# Reading Mutations in a Minibinder for a Bacterial Acyl-CoA Thioesterase

The starting design is an 88-residue helical minibinder that meets its target, a bacterial acyl-CoA thioesterase, through helices 1, 3 and 4 and the loop before helix 4.

Target sequence: MWATDAASKALGMEIEDVGPGSARVSMRVREDMVNGWDICHGGLIATLADSTFAVACNSHGGVTVASGFQIDFLEPARLGDVLVAEAREVVLRGRSGIYDVTVRRGDTVIAEFRGRSRTVKETS

Starting binder sequence: SPAEYEAEIRRLGRELLREYGADISPDQLAELRRLLEAPAGDSPVARRLAELMLEIAREFFRRGLLSRIAAGYIMAMSRALIESMRAQ

Co-folded model of the target and the binder:
């Protein structure tokens, strides 16, 4: 359990809140995250959403992994934006779960993400 | 149940002291030790313990000392304990 997480530190993500099946994580868009038009790479937005999903689906204990996800980008994120991802549990049925993550800059929705989870080690 | 959440948070707090004692600030370390020495079942102690554990886990994640899964779990259990006391 006490593993380090250099990748999350490298991206500057901060966990703002966690609840049962829910999580809120923030990330500021830095110069090393944008293309030549100062637009944040979509893959990094997806990483933020995926990390928030991982926190939410593992909030119940045990070990839960992603079995797949999809993401739709609705607005660009730009240099200096603070992105906030909020994950919420849609359904948890046995070992399988579905979680939605909304990524926002202020009131503007940047992306919508849906992740599918599979619990591979339950708490006893 | 509030008792189950408190027991789990106390277990996690003792492991945190053992594995990461040197990484915890002196003030937080002293408070964590004091709270863990107090008997279980005291609501003000349990609430403060949960609050402290939540803050330590958030900080350790930011510093890269805990994975998002580990930090998230500690924070989720801490939040659950706090919320269970509000429902009373």
């Amino acid at each position: 359990m006490w593993a380090t997480d250099a990748a999350s530190k490298a991206l500057g993500m901060e966990i703002e809140d966690v609840g049962p099946g829910s999580a809120r994580v923030s990330m500021r868009v830095r110069e090393d995250m944008v293309n030549g038009w100062d637009i944040c790479h979509g893959g990094l937005i997806a990483t933020l959403a995926d990390s928030t999903f991982a926190v939410a689906c593992n909030s119940h204990g045990g070990v839960t992994v992603a079995s797949g996800f999809q993401i739709d980008f609705l607005e660009p994120a730009r240099l200096g934006d603070v992105l906030v991802a909020e994950a919420r549990e849609v359904v948890l049925r046995g070992r399988s779960g579905i979680y939605d993550v909304t990524v926002r800059r202020g009131d503007t929705v940047i992306a919508e993400f849906r992740g599918r989870s599979r619990t591979v080690k339950e708490t006893s | 149940s509030p008792a189950e959440y408190e027991a789990e948070i106390r277990r996690l707090g003792r492991e945190l002291l053992r594995e990461y004692g040197a990484d915890i600030s002196p003030d937080q370390l002293a408070e964590l030790r004091r709270l863990l020495e107090a008997p279980a079942g005291d609501s003000p102690v349990a609430r403060r313990l949960a609050e402290l554990m939540l803050e330590i886990a958030r900080e350790f994640f930011r510093r890269g000392l805990l994975s998002r899964i580990a930090a998230g779990y500690i924070m989720a259990m801490s939040r659950a304990l706090i919320e269970s006391m509000r429902a009373q």

Binder residues E15, L16, Y20, L66 and I74 surround W2 in the target's N-terminal loop. Helix 3 lies along the target strand holding E14, I15 and E16, while helix 4 rests against the target helix holding V55, N58 and S59.

All structures and binding changes here are computed by a structure prediction model, not measured. Each round mutates the best binder so far, called the incumbent, and is judged against it.

## Round 1

Problem: Binder loop residue S67 rests on target A3, and their backbones share a hydrogen bond. What does S67->A do?

Solution: It is expected to reduce affinity and is dropped. The model cannot place the variant reliably. Alanine could make the same backbone bond, so the serine hydroxyl may help shape the turn into helix 4.

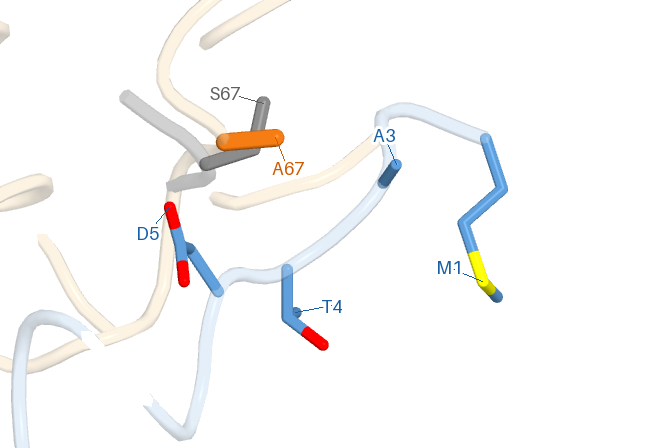
S67->A near target M1, A3, T4 and D5, with the old side chain gray, the new one orange and target residues blue. Dashes in these pictures mark polar contacts in a single prediction; the description keeps to bonds found in a majority of the models.

## Round 2

Problem: L12, in helix 1, only grazes target M1 and W2. How does L12->F fare?

Solution: Predicted affinity holds steady, so L12 stays. F12 lies against target M1, binder F60 meets target W2, and binder L66 forms a backbone hydrogen bond with target A3. Extra contacts need not bring a gain.

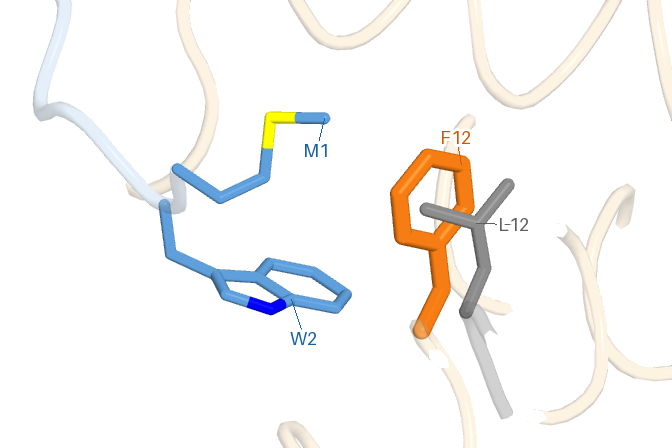
L12->F beside target M1 and W2.

## Round 3

Problem: A70, in helix 4, touches target M1. What follows from A70->D?

Solution: The mutation is expected to enhance affinity and enters the incumbent. D70 lies against target W2 and hydrogen-bonds to the backbone of target A3. Binder E19 also reaches target W2, and binder I69 reaches target A54. A short carboxylate is a good acceptor for an exposed backbone amide and probably helps pin the target's N-terminal loop.

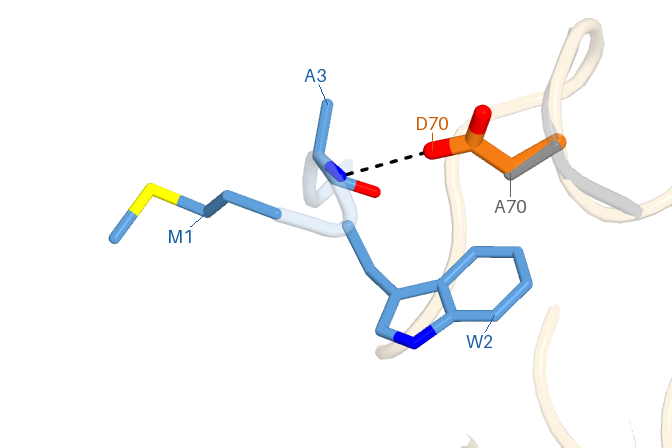
A70->D with target M1, W2 and A3.

## Round 4

Problem: Y73, in helix 4, leans on target G61. What is the effect of Y73->S?

Solution: Affinity is expected to stay much the same, and Y73 remains. Serine merely brushes target N58, suggesting that the ring's contact contributes little.

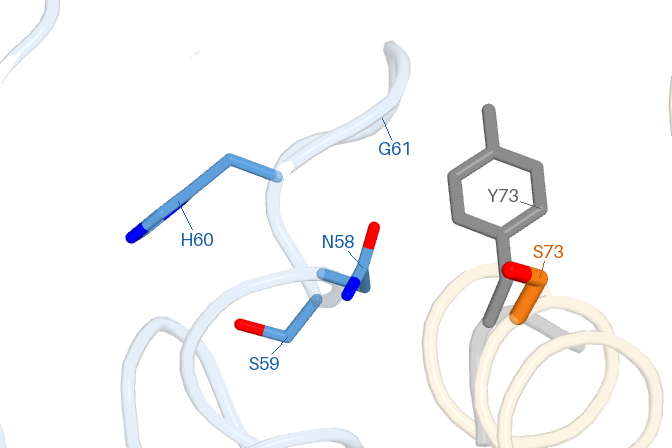
Y73->S near target N58, S59, H60 and G61.

## Round 5

Problem: R62, in helix 3, lies against target E14. What happens with R62->I?

Solution: This is expected to reduce affinity sharply and is discarded. No dependable binding arrangement emerges. A long, positive side chain plausibly suits the acidic target strand better than a branched hydrocarbon does.

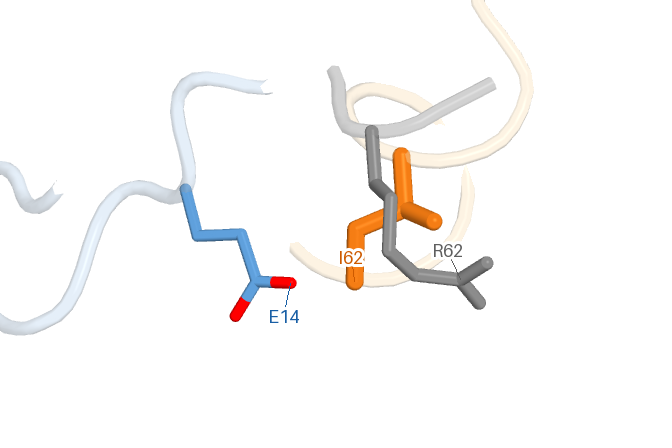
R62->I beside target E14.

## Round 6

Problem: A76, in helix 4, contacts target V18 and S59. How does A76->L compare?

Solution: No real change in affinity is predicted, so alanine stays. Leucine keeps both contacts and adds target G19 and P20, but binder Y73 loses target G61. There appears to be room for bulk, with no net reward.

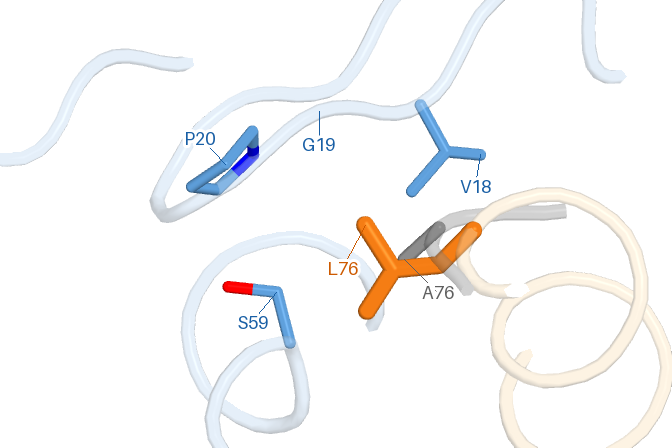
A76->L among target V18, G19, P20 and S59.

## Round 7

Problem: Binder Y73 still rests on target G61. What does Y73->I do?

Solution: Isoleucine is expected to reduce affinity and is rejected. The variant's placement is uncertain. Since serine is tolerated, losing the ring is an unlikely cause; branching close to the backbone may instead fit poorly in this helix.

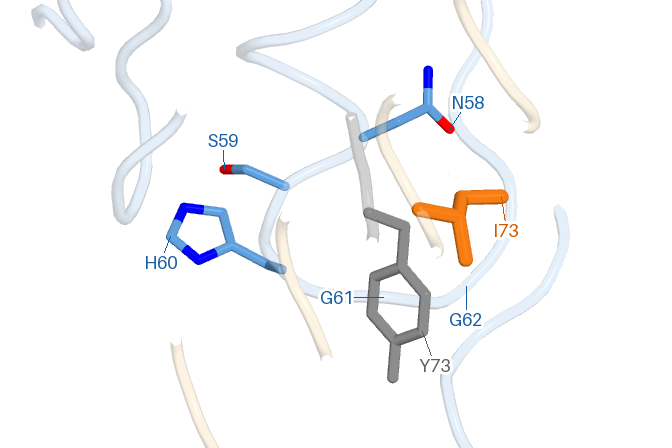
Y73->I near target N58, S59, H60, G61 and G62.

## Round 8

Problem: Binder R62 touches target E14, while M77, in helix 4, has no consistent partner on the target. What comes of R62->M/M77->V?

Solution: The pair is expected to reduce affinity greatly, and the incumbent stands. The model settles on no trustworthy complex. Removing the arginine's charge could matter, as in round 5, but V77 may also contribute.

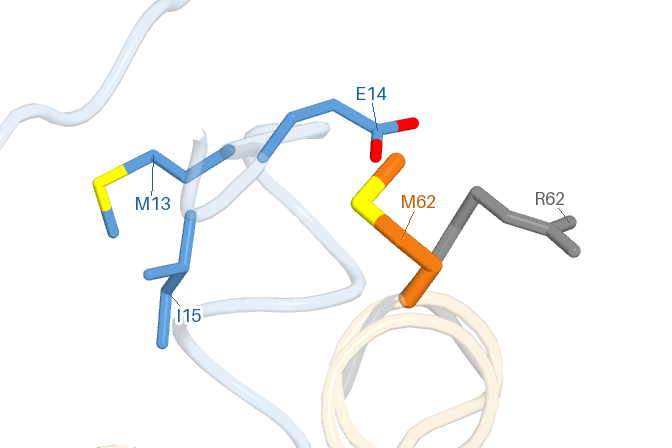
R62->M near target M13, E14 and I15, with the variant overlaid on the earlier design's pose.

## Round 9

Problem: F61, in helix 3, covers target S8, M13, E14 and I15. Binder loop residue L66 touches target W2, and M75, in helix 4, meets target I15 and V18. How does F61->L/L66->M/M75->L fare?

Solution: A large reduction in affinity is expected, so none is kept. The variant cannot be positioned with confidence. All three residues remain hydrophobic, which suggests that shape matters, though no single swap can be blamed.

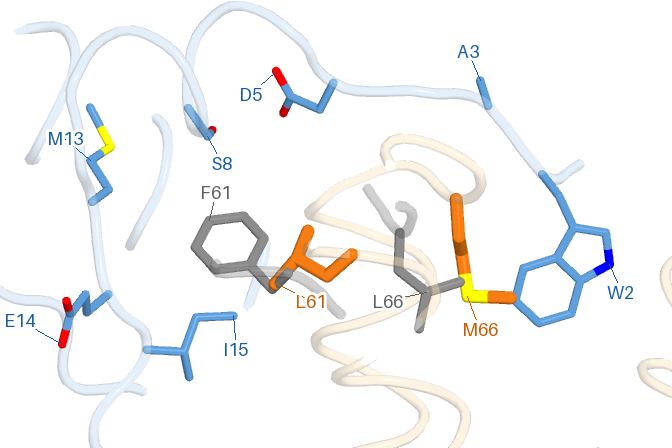
F61->L and L66->M around target W2, A3, D5, S8, M13, E14 and I15.

## Round 10

Problem: Y20, in helix 1, touches target W2. R68, in helix 4, makes a salt bridge and a backbone hydrogen bond with target D5 and lies against target S51, A54 and V55. What does Y20->F/R68->I do?

Solution: Together they are expected to enhance affinity, and both are carried forward. F20 stays on target W2, while I68 nestles among target S8, I15, V25 and V55. Binder S67 gains target T4, and binder Y73 gains target S59. Binder R58 loses a salt bridge to target E16, binder F61 leaves target E14, and binder G64 loses its backbone bond to target D5.

Filling a largely nonpolar pocket may outweigh those losses, although neither mutation is tested alone.

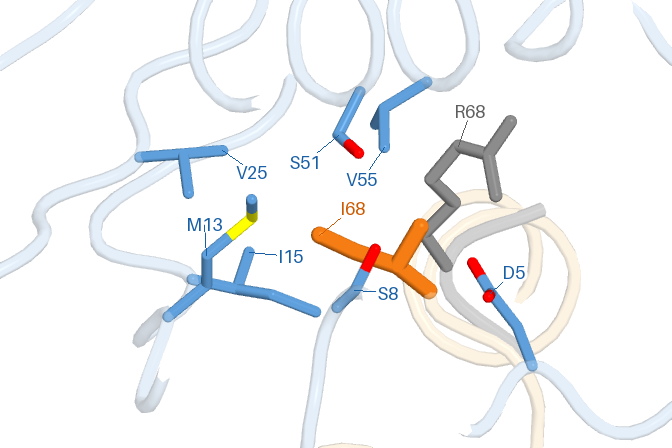
R68->I among target D5, S8, M13, I15, V25, S51 and V55.

## Round 11

Problem: Binder R62 now forms a salt bridge with target E14, and binder loop residue G64 skims target T4 and K9. Binder D70 touches target W2 and bonds to the backbone of target A3. What follows from R62->K/G64->L/D70->L?

Solution: The combination is expected to reduce affinity severely and is set aside. No convincing complex is predicted. Lysine keeps the charge, but leucine can supply neither aspartate's hydrogen bond nor glycine's flexibility. Any of the three could be responsible.

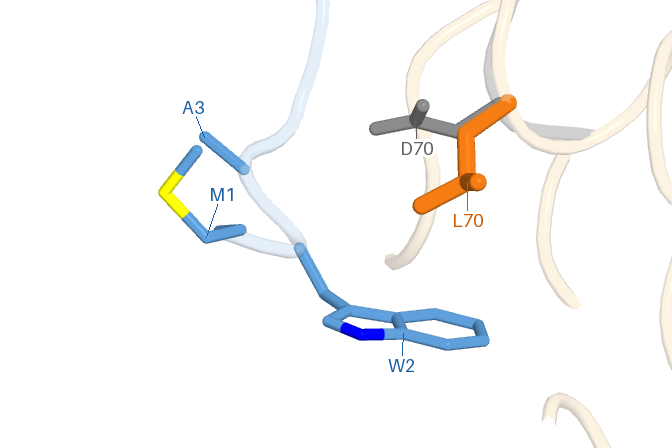
D70->L beside target M1, W2 and A3.

## Round 12

Problem: Binder M77 now lightly touches target S59. What is the effect of M77->Q?

Solution: Expected affinity is essentially unchanged, and methionine remains. Glutamine hydrogen-bonds to the backbone of target S59, but that bond may only replace one with water.

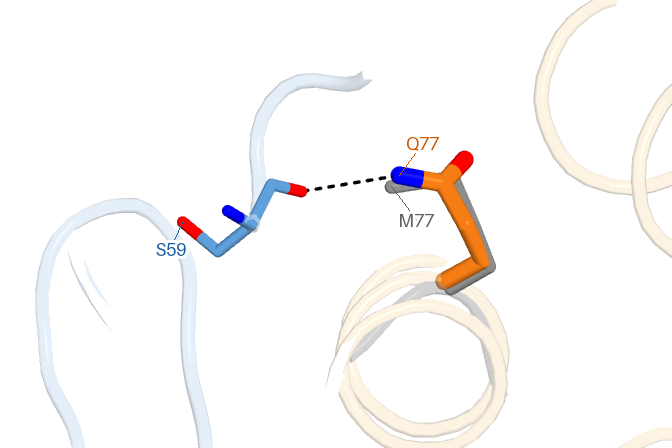
M77->Q beside target S59.

## Round 13

Problem: R63, in helix 3, has only glancing contact with target K9. How does R63->A compare?

Solution: The swap is predicted to leave affinity about level and is not adopted. Alanine grazes target K9 too, so this side chain seems peripheral.

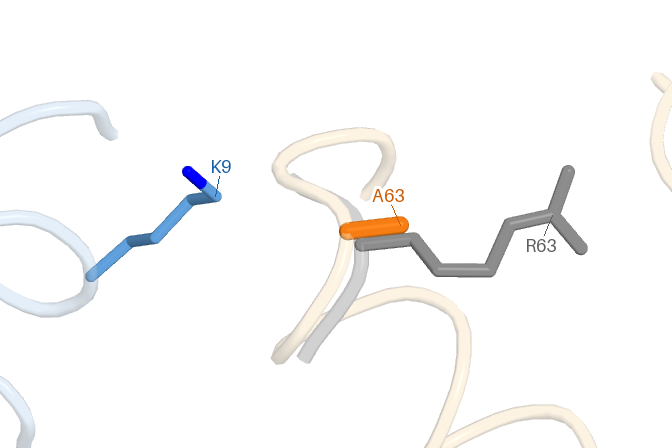
R63->A near target K9.

## Round 14

Problem: L54, in helix 3, has no regular contact with the target. What does L54->K do?

Solution: It is expected to enhance affinity and joins the incumbent. K54 also lacks a steady partner, but binder R58 gains a hydrogen bond to the backbone of target E16, and binder R79 meets target G19. The effect seems indirect, perhaps a shift in helix packing or a better charge match to the acidic strand.

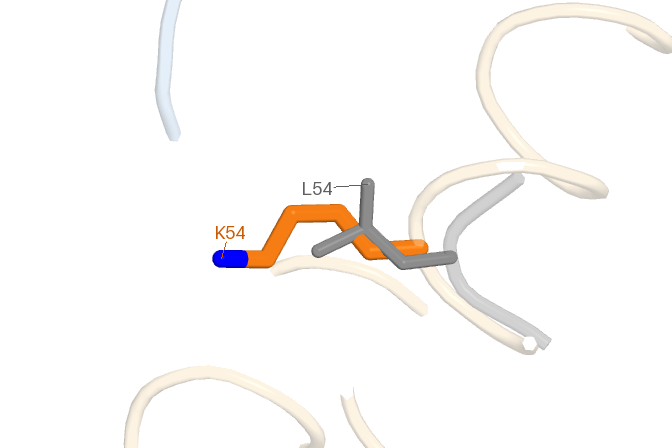
L54->K, with no target residue close enough to be drawn.

## Round 15

Problem: A80, in helix 4, just reaches target P20. What happens with A80->G?

Solution: Little difference in affinity is expected, and alanine is retained. Glycine is in equally faint contact, so the methyl group probably adds little.

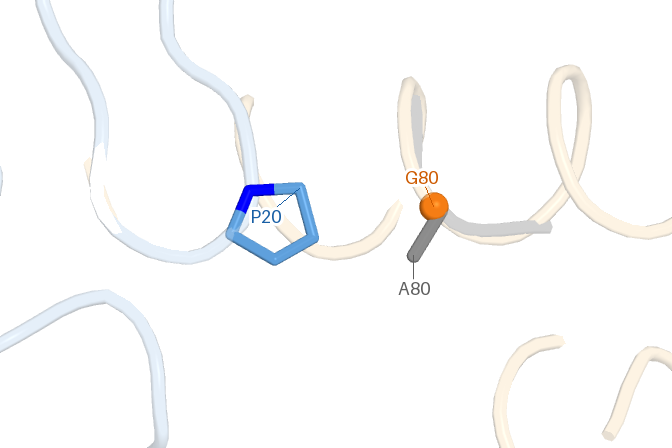
A80->G near target P20.

## Round 16

Problem: R58, in helix 3, hydrogen-bonds to the backbone of target I15 and E16. Binder S67 shares a backbone bond with target A3 and touches target A3, T4 and D5. How does R58->Y/S67->I fare?

Solution: Affinity is expected to be much reduced, and both are dropped. The model finds no reliable fit. Tyrosine cannot match arginine's several hydrogen-bond donors, and isoleucine, like alanine in round 1, lacks serine's hydroxyl. Either loss could matter.

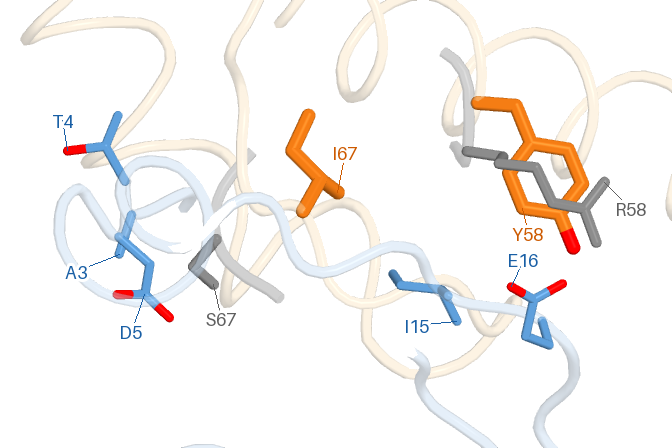
R58->Y and S67->I near target A3, T4, D5, I15 and E16, with the variant overlaid on the earlier design's pose.

## Round 17

Problem: Binder M77 still grazes target S59. What does M77->Q do now that the incumbent carries K54?

Solution: Again no appreciable change in affinity is expected, and the incumbent stands. The hydrogen bond to the backbone of target S59 reappears, evidently worth little alone.

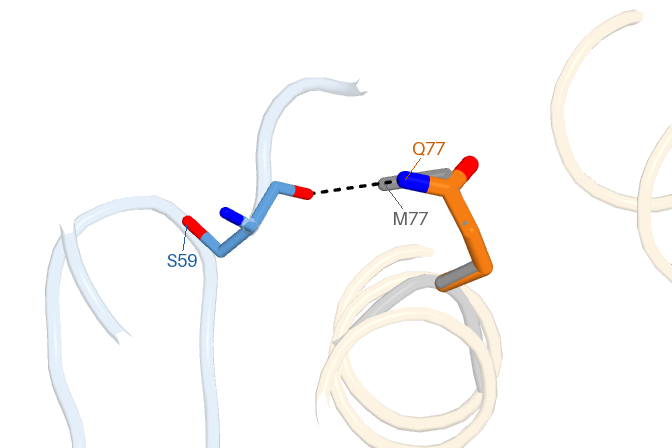
M77->Q next to target S59.

## Round 18

Problem: Binder loop residue S25 has no lasting target contact, while binder M77 and A80 skim target S59 and P20, respectively. What comes of S25->P/M77->Q/A80->G?

Solution: The trio is expected to enhance affinity and becomes the incumbent. P25 has no steady partner, Q77 bonds to the backbone of target S59, and G80 still skims target P20. Binder R62 loses its salt bridge to target E14.

The contacts do not explain the gain. Proline may stiffen its loop, but it is never tested alone, and the two individually neutral mutations could also act jointly.

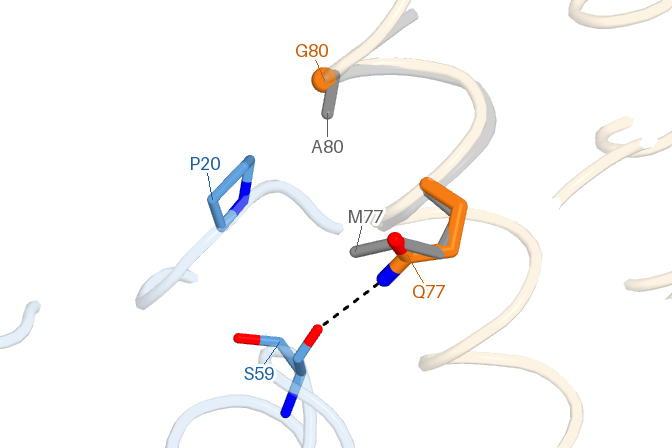
M77->Q and A80->G near target P20 and S59.

## The resulting design

The best design overall carries Y20->F/S25->P/L54->K/R68->I/A70->D/M77->Q/A80->G. It is expected to enhance affinity greatly over the start, and its interface is predicted with confidence.

Final binder sequence: SPAEYEAEIRRLGRELLREFGADIPPDQLAELRRLLEAPAGDSPVARRLAELMKEIAREFFRRGLLSIIDAGYIMAQSRGLIESMRAQ

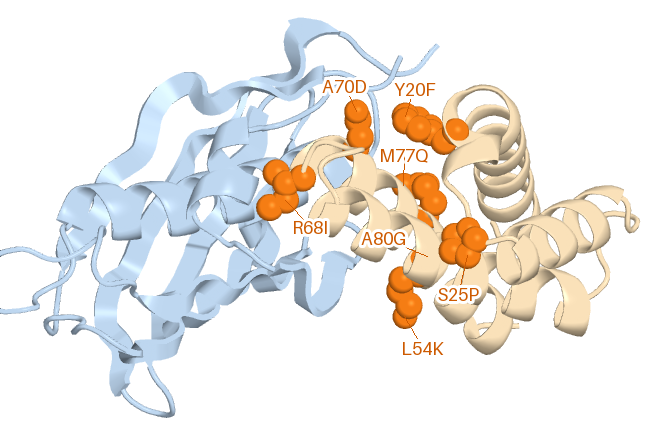
The final complex, with the target pale blue, the binder pale orange and side chains that differ from the start as orange spheres.

## What this target wants

The predictions favor a largely hydrophobic cradle for target W2, built from binder L12, L16, F20, L66 and I74 and edged by binder E15 and E19. They also favor nonpolar cover around target I15, from the binder's aromatic F61, branched I68 and flexible M75.

The favored polar anchors mostly grip the target's backbone. Binder S67 and D70 hold target A3, and binder R58 holds target I15 and E16, while binder R79 pairs with target D17. Binder K54 helps without steady contact, and arginine is the safest choice at binder position 62, even though its salt bridge does not persist.

Binder positions 63, 76, 77 and 80 tolerate the single changes tried, with no predicted gain. The predictions argue against alanine at binder position 67 and isoleucine at 62 or 73. On the less direct evidence of combined mutations, they also discourage reshaping binder F61, L66 and M75 together or trading the polar anchors for bulky hydrophobic side chains.